Substitutions in a nanobody modelled against an Aha1-like domain

The target was the Activator of Hsp90 ATPase homologue 1/2-like C-terminal domain-containing protein from Propionibacteriaceae.

Target sequence: MDAVVEETAETKSVKVTHKVAKPLEKVWAALMQPNGQEPLLGKGGQLGSKGVDWASTDGPHGVTRSFHPMEQIRFSWHEAEGAPRSLVDLQMKPVDGGTELHLTHELIEDGYAPESLTERWETALRKLDDQA

Starting nanobody, numbered sequentially: QVQLVESGGGLVQPGGSLRLSCAASGFTSSILVMAWFRQAPGKEREGVSWLIIRDGRTTYVDSVKDRFTISRHNANNTVYLQMNMLKPEDTAIYYCAALADVARGGPYVLEYYWGQGTQVTVSS

Modelled complex:
């Protein structure tokens, strides 16, 4: 699992890449099970269709921005009520021997520590791998 | 007005086959995914198979792979689940589900629409 923190003139981002040794179909099926999105969204979290609010019971919430089955999901992310807005993008790409997960978390407003979010997303992708 | 109607459930012996149907109607926006879920006695509802409407890709959980086939009728929103080599462990209520894209910015909120369910019982 590889992770980097990037900073441009405009924003900071966290990028985490993880290869799952399972085909894309299994990764997607796991995400679509009841509670299968909790590693990404927190307890009870589930994305709706584009433009729909989502929320967890442990703080994180946001809005679904894109939902492309077996390709890409994108959502805004607030760590808790009143927290700065950010944007999470997860892309899923079939590769030899499995599926590559590319997560990018853009910290478009000040107030987040990239290092703690790196650990969060590494843990999230490991949990997705375990449940696929 | 949105409606999903399942049919085709029943009692079958192990090794037998059943074909479930689901007719979807009343959707005002595009359906993104048609799916089959099931709920066995004493267990949580689980997704079994998904069909991506845009490109026809299908996926299955491991327990039904190579035994179940999800498909759709040409040019309409009817989907099928062909279930072969049925096992007692496949006994469940089977639900059709649709994930549809909703009107932007309205009060209308969608995740999945659900049918009423159809019972499948595999028993000798």
């Amino acid at each position: 699992m590889d992770a980097v923190v990037e900073e441009t003139a405009e924003t900071k981002s966290v990028k985490v890449t993880h290869k799952v040794a399972k085909p894309l179909e299994k990764v997607w099926a796991a995400l679509m099970q009841p509670n299968g999105q909790e590693p990404l969204l927190g307890k009870g979290g589930q994305l709706g269709s584009k433009g729909v609010d989502w929320a967890s019971t442990d703080g994180p919430h946001g809005v679904t921005r894109s939902f492309h089955p077996m390709e890409q999901i994108r959502f805004s992310w607030h760590e808790a009520e009143g927290a700065p807005r950010s944007l999470v993008d997860l892309q899923m790409k079939p590769v030899d021997g499995g599926t590559e997960l590319h997560l990018t978390h853009e910290l478009i407003e000040d107030g987040y520590a990239p290092e703690s979010l790196t650990e969060r997303w590494e843990t999230a992708l490991r949990k997705l791998d375990d449940q696929a | 007005q949105v409606q999903l109607v399942e049919s085709g459930g029943g009692l079958v012996q192990p090794g037998g086959s059943l074909r479930l149907s689901c007719a979807a109607s009343g959707f005002t926006s595009s359906i993104l995914v048609m799916a089959w879920f099931r709920q066995a006695p004493g267990k949580e509802r689980e997704g079994v198979s998904w069909l991506i409407i845009r490109d026809g890709r299908t996926t299955y959980v491991d327990s039904v792979k190579d035994r179940f086939t999800i498909s759709r009728h040409n040019a309409n929103n009817t989907v099928y689940l062909q279930m072969n080599m049925l096992k007692p462990e496949d006994t469940a209520i089977y639900y059709c589900a649709a994930l549809a894209d909703v009107a932007r910015g309205g009060p209308y909120v969608l995740e999945y629409y659900w049918g009423q369910g159809t019972q499948v019982t595999v028993s000798s």

All structures and binding effects described here were computed, and none was measured.

Step 1 tested D101H in the nanobody's CDR3, where the aspartate grazed target S49 and K50. Predicted affinity fell, and the starting design remained the baseline. The variant could not be placed reliably on the target. A bulkier ring lacking the negative charge may have suited this serine and lysine less well.

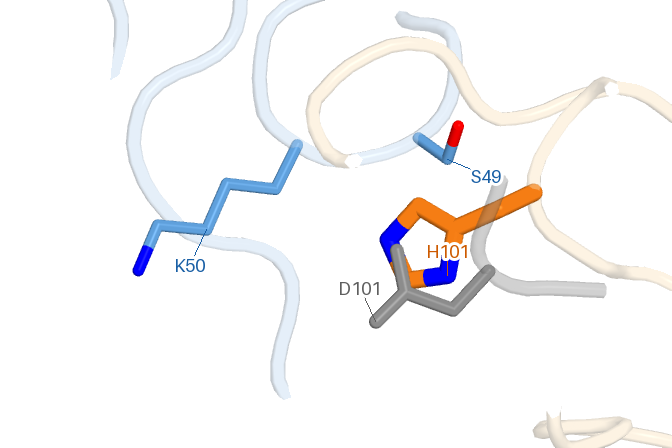
D101H laid onto the earlier pose near S49 and K50, with the old side chain gray, the new one orange and target residues blue. The close-ups each come from a single predicted structure, whose polar contacts are dashed; a bond that most other predictions lack is treated as absent in the text.

Step 2 combined V33F in CDR1 with D101W. The valine had rested against target P69, and the aspartate lay at the edge of S49 and K50. The pair was computed to be unfavorable and was dropped. No dependable pose emerged. Either large ring might have crowded the interface, but their effects could not be separated.

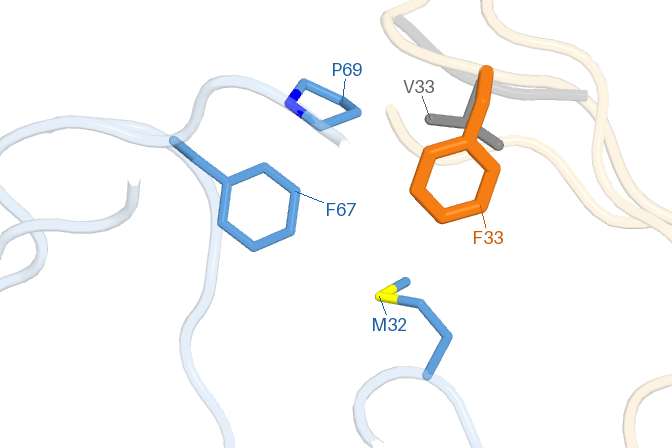
V33F laid onto the earlier pose, with target M32, F67 and P69.

Step 3 made Y112H in CDR3, replacing a tyrosine that lay against target M32. This was a poorer predicted binder and was not kept. Its position on the target was uncertain, although a smaller, more polar ring would plausibly cover methionine less well.

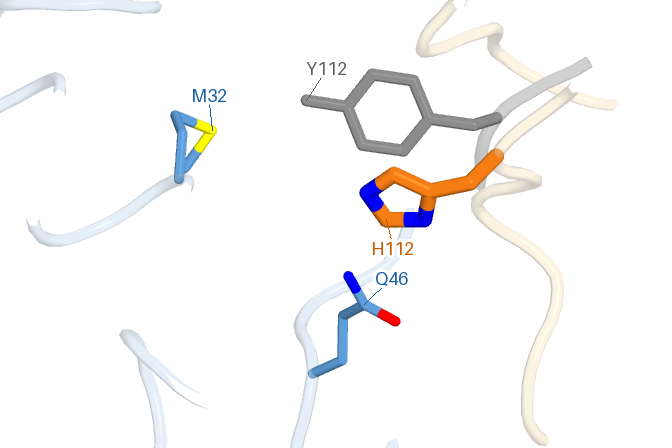
Y112H with target M32 and Q46.

Step 4 introduced V102T at a CDR3 position with no stable target contact. By the model, the variant was less likely to bind, so the baseline stood. It had no well-defined pose, and the contacts offered no explanation.

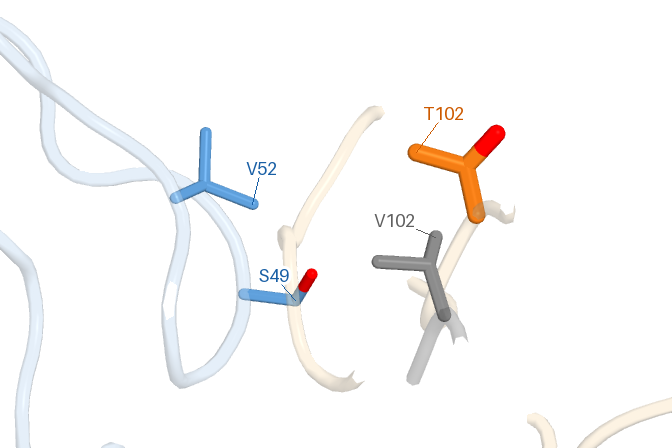
V102T laid onto the earlier pose, with target S49 and V52.

Step 5 tested L99Y in CDR3, where leucine contacted F67 on a target strand. Predicted affinity rose, and this design became the baseline. Y99 kept F67, reached target M32 and formed a hydrogen bond to the backbone of target L47. Elsewhere, binder L32 met F67, D101 hydrogen-bonded to target S49, and Y112 hydrogen-bonded to the M32 backbone. Tyrosine probably suited the site because its ring could span hydrophobic side chains while its hydroxyl reached a polar partner.

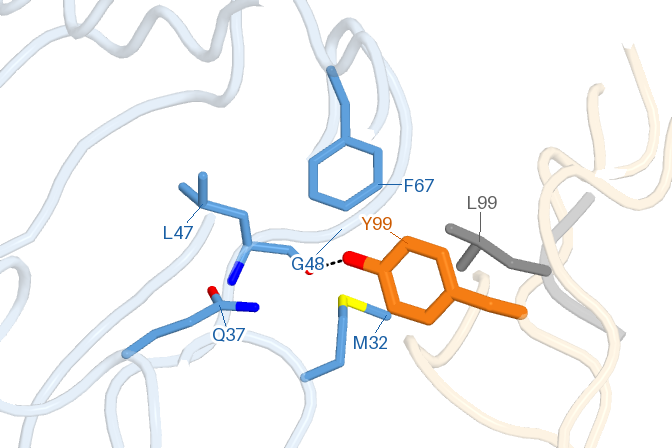
L99Y with target M32, Q37, L47, G48 and F67.

Step 6 made Y112F, removing the hydroxyl from a residue that both touched target M32 and bonded to its backbone. The substitution was predicted to be very harmful and was rejected. The model found no reliable pose, suggesting that this particular baseline depended on the hydrogen bond.

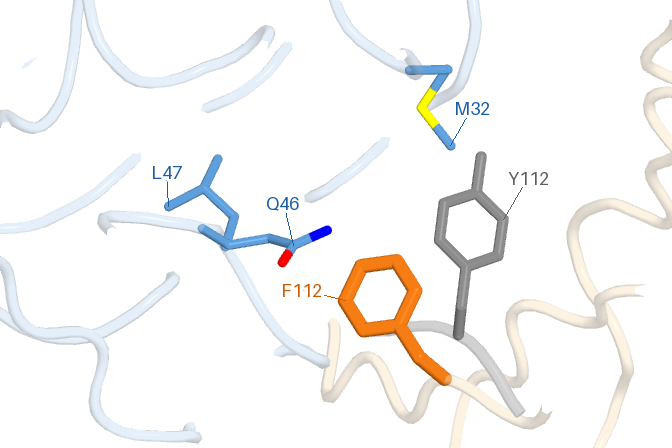
Y112F laid onto the earlier pose, with target M32, Q46 and L47.

Step 7 paired L110P with Y112F in CDR3. In the baseline, L110 had no consistent target contact, while Y112 had both of its interactions with M32. The double variant was a better predicted binder, and both substitutions were carried forward. P110 lay against target L47, G48 and V52, and F112 still touched M32. Binder D101 gained contact with G48 and a hydrogen bond to the S49 backbone, and binder T59 reached target M70. Since Y112F alone had been unfavorable, the proline accounted for the difference. It may have stiffened CDR3 against the target loop, making the tyrosine hydroxyl dispensable.

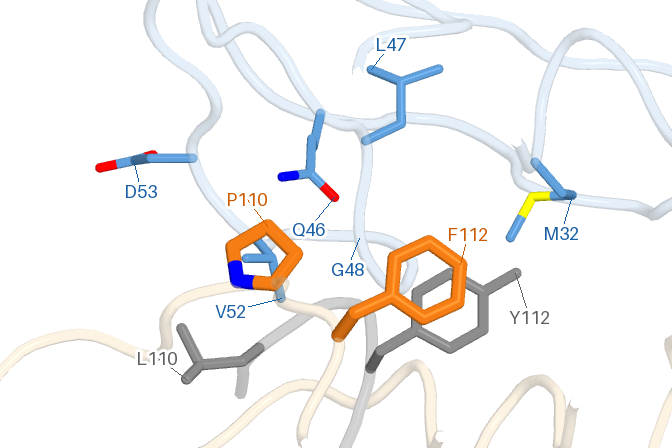
L110P and Y112F with target M32, Q46, L47, G48, V52 and D53.

Step 8 tested D101N. The aspartate now touched target G48, S49 and V52 and hydrogen-bonded to both the side chain and backbone of S49. Predicted affinity fell sharply, and D101 was retained. Asparagine kept only the bond to the serine side chain, and binder P110 lost V52. Because the two residues are similar in size, the likely requirement was a carboxylate, which accepts hydrogen bonds at both oxygens.

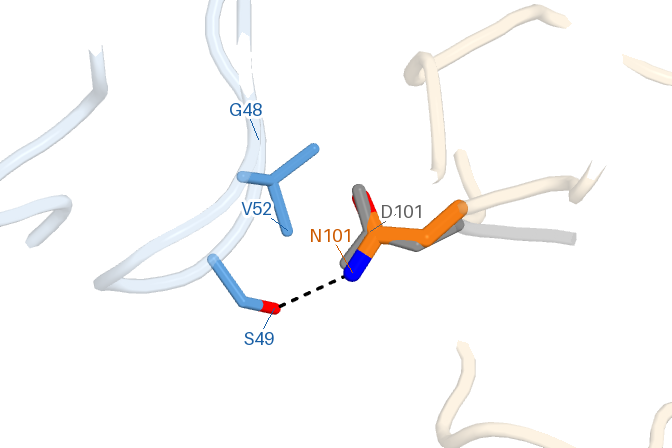
D101N with target G48, S49 and V52.

Step 9 made the reversion Y99L. The tyrosine contacted target M32, Q46, L47 and F67, with hydrogen bonds to Q37 and the L47 backbone. The change was computed to be strongly unfavorable and was discarded. The complex could no longer be modelled with confidence, presumably because leucine had neither the reach nor the polar tip for these interactions.

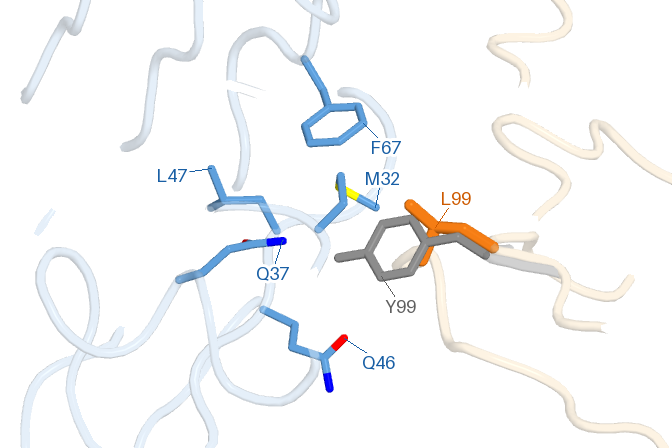
Y99L laid onto the earlier pose, with target M32, Q37, Q46, L47 and F67.

Step 10 introduced L32F in CDR1, where leucine sat against target G48 and F67. The result was a much poorer predicted binder, leaving the baseline unchanged. F32 kept both contacts and added S49, but binder T59 lost target M70 and D101 lost V52. The larger ring may have displaced the nanobody enough to loosen other parts of the interface.

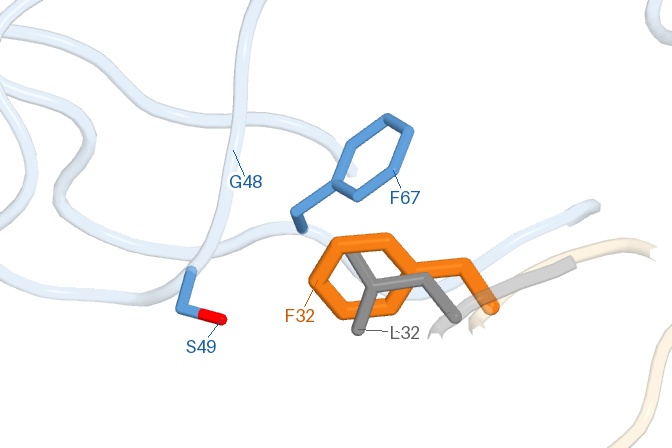
L32F with target G48, S49 and F67.

Step 11 tested Y99R, replacing the ring that touched target M32, Q46, L47 and F67 and bonded to Q37 and L47. The model made this variant less likely to bind, and it was set aside. Arginine kept F67 and hydrogen-bonded to the L47 and G48 backbones, but lost M32 and Q37, and the pose shifted. Binder V33 moved from target M32 to P69, and A100 gained a backbone hydrogen bond to S49. Binder R57 lost its bond to the P69 backbone, and D101 lost G48. A flexible, charged chain apparently supplied polar contacts without replacing the ring's hydrophobic fit.

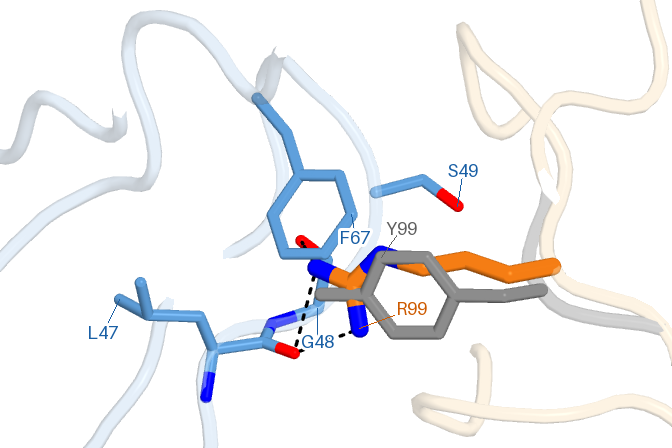
Y99R with target L47, G48, S49 and F67, the old binder laid onto the new pose.

Step 12 made Y108L in CDR3, where tyrosine leaned on V52 in a target strand. The substitution was predicted to be helpful and entered the baseline. Leucine kept the V52 contact, and binder P110 gained target Q46. A compact aliphatic side chain may have fitted the valine better and let the loop settle.

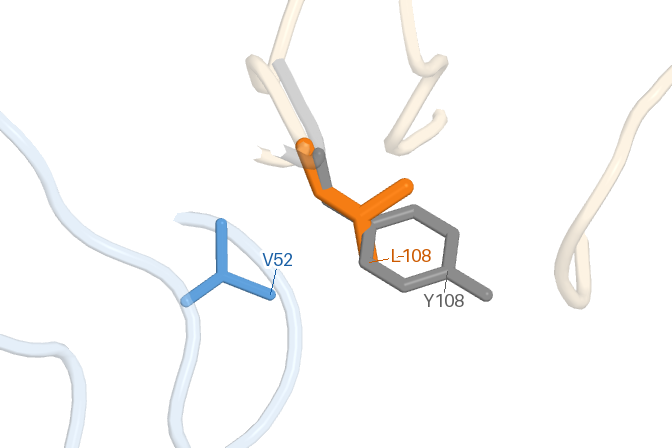
Y108L with target V52.

Step 13 introduced E111G at a CDR3 position that only brushed target Q46. Predicted affinity rose substantially, and the variant became the baseline. Glycine was just as marginal at Q46, while binder P110 lost that residue and R57 lost some contact with target E71. The contacts therefore did not explain the gain. Greater backbone freedom beside the proline, or removal of an unpartnered charge, was a possible cause.

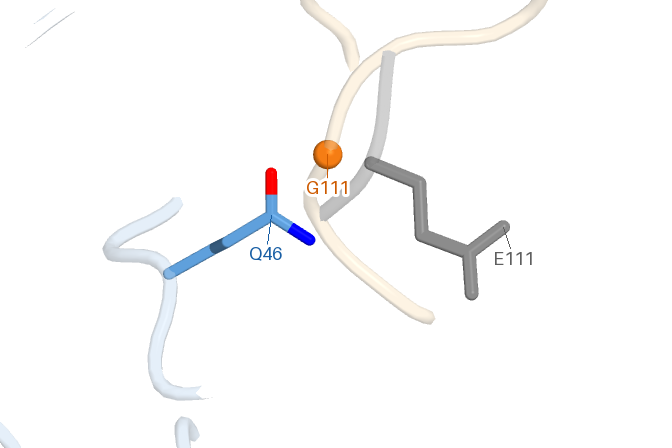
E111G with target Q46.

Step 14 tested T59I in CDR2, where threonine lay against target E25 and M70. This was computed to be unfavorable and was not adopted. Isoleucine kept both neighbors, and binder Y99 gained contact and a backbone hydrogen bond with target G48. However, binder V33 lost M32, W50 lost its bond to the M32 backbone, and R54 lost its bond to target H68. Extra nonpolar bulk beside a glutamate may have nudged the nanobody out of position.

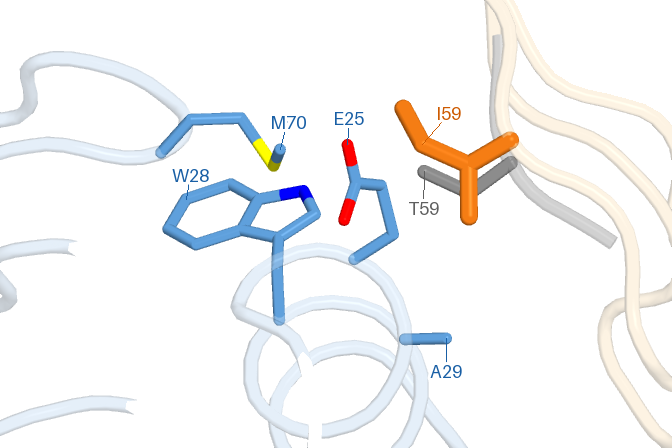
T59I with target E25, W28, A29 and M70.

Step 15 made V33A in CDR1, shortening a side chain that touched target M32. Predicted affinity declined, so valine stayed. Alanine made no lasting contact, and binder I52 lost target M70. The smaller residue probably left a gap beside the methionine.

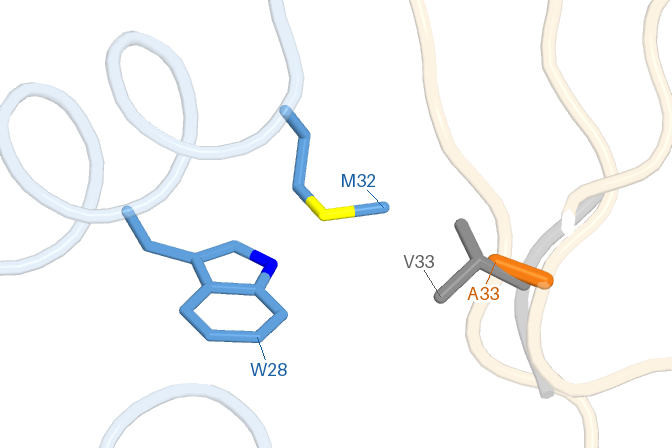
V33A with target W28 and M32.

Step 16 tested Y99F. The tyrosine contacted target M32, L47 and F67 and hydrogen-bonded to Q37 and the L47 backbone. By the model, the variant was far less likely to bind, and it was rejected. Phenylalanine touched L47, G48, S49 and F67 but lost M32 and both hydrogen bonds. Binder V33 also lost M32, and the bonds from W50 to M32 and from R54 to H68 disappeared. The hydroxyl thus appeared to anchor the ring and, through it, the wider interface.

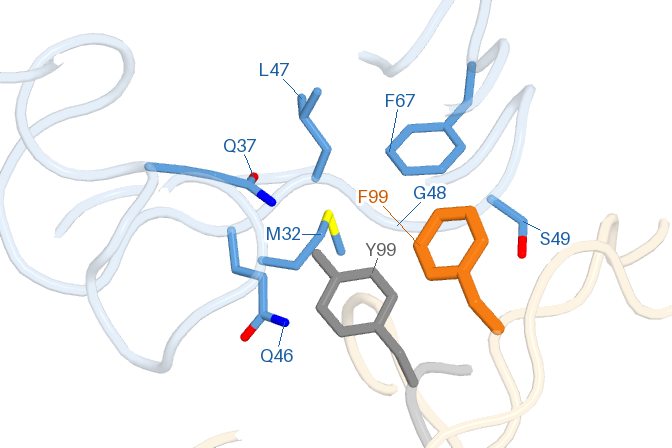
Y99F with target M32, Q37, Q46, L47, G48, S49 and F67.

The best design was that of step 13, carrying L99Y, Y108L, L110P, E111G and Y112F. It was a far better predicted binder than the starting nanobody, and its interface was modelled with confidence.

Final sequence: QVQLVESGGGLVQPGGSLRLSCAASGFTSSILVMAWFRQAPGKEREGVSWLIIRDGRTTYVDSVKDRFTISRHNANNTVYLQMNMLKPEDTAIYYCAAYADVARGGPLVPGFYWGQGTQVTVSS

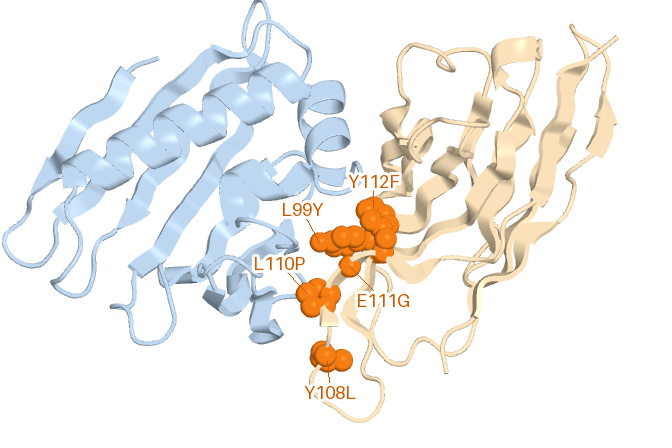
The final complex, with the target pale blue, the binder pale orange and side chains that differ from the start as orange spheres.

Overall, the predictions favored a binder that covered target M32 and F67 while hydrogen-bonding to the L47–S49 loop. Binder position 99 needed tyrosine's combination of ring and hydroxyl, and position 101 needed aspartate to engage S49. Leucine at 108 and proline at 110 suited the surface around target V52, and glycine was preferred to glutamate at 111. Position 112 favored a six-membered aromatic ring against M32, with phenylalanine tolerated once P110 was present. Modestly sized L32, V33 and T59 fitted better than the alternatives tried. Binder W50 against M32, I52 against P69 and M70, R54 at H68, and salt bridges from R57, D62 and K65 to target E71, K26 and E25 completed the modelled interface, although none of these binder residues was varied. The predictions argued against replacing Y99 or D101, adding bulk at 32 or 59, shrinking V33, or placing histidine at 112 or threonine at 102.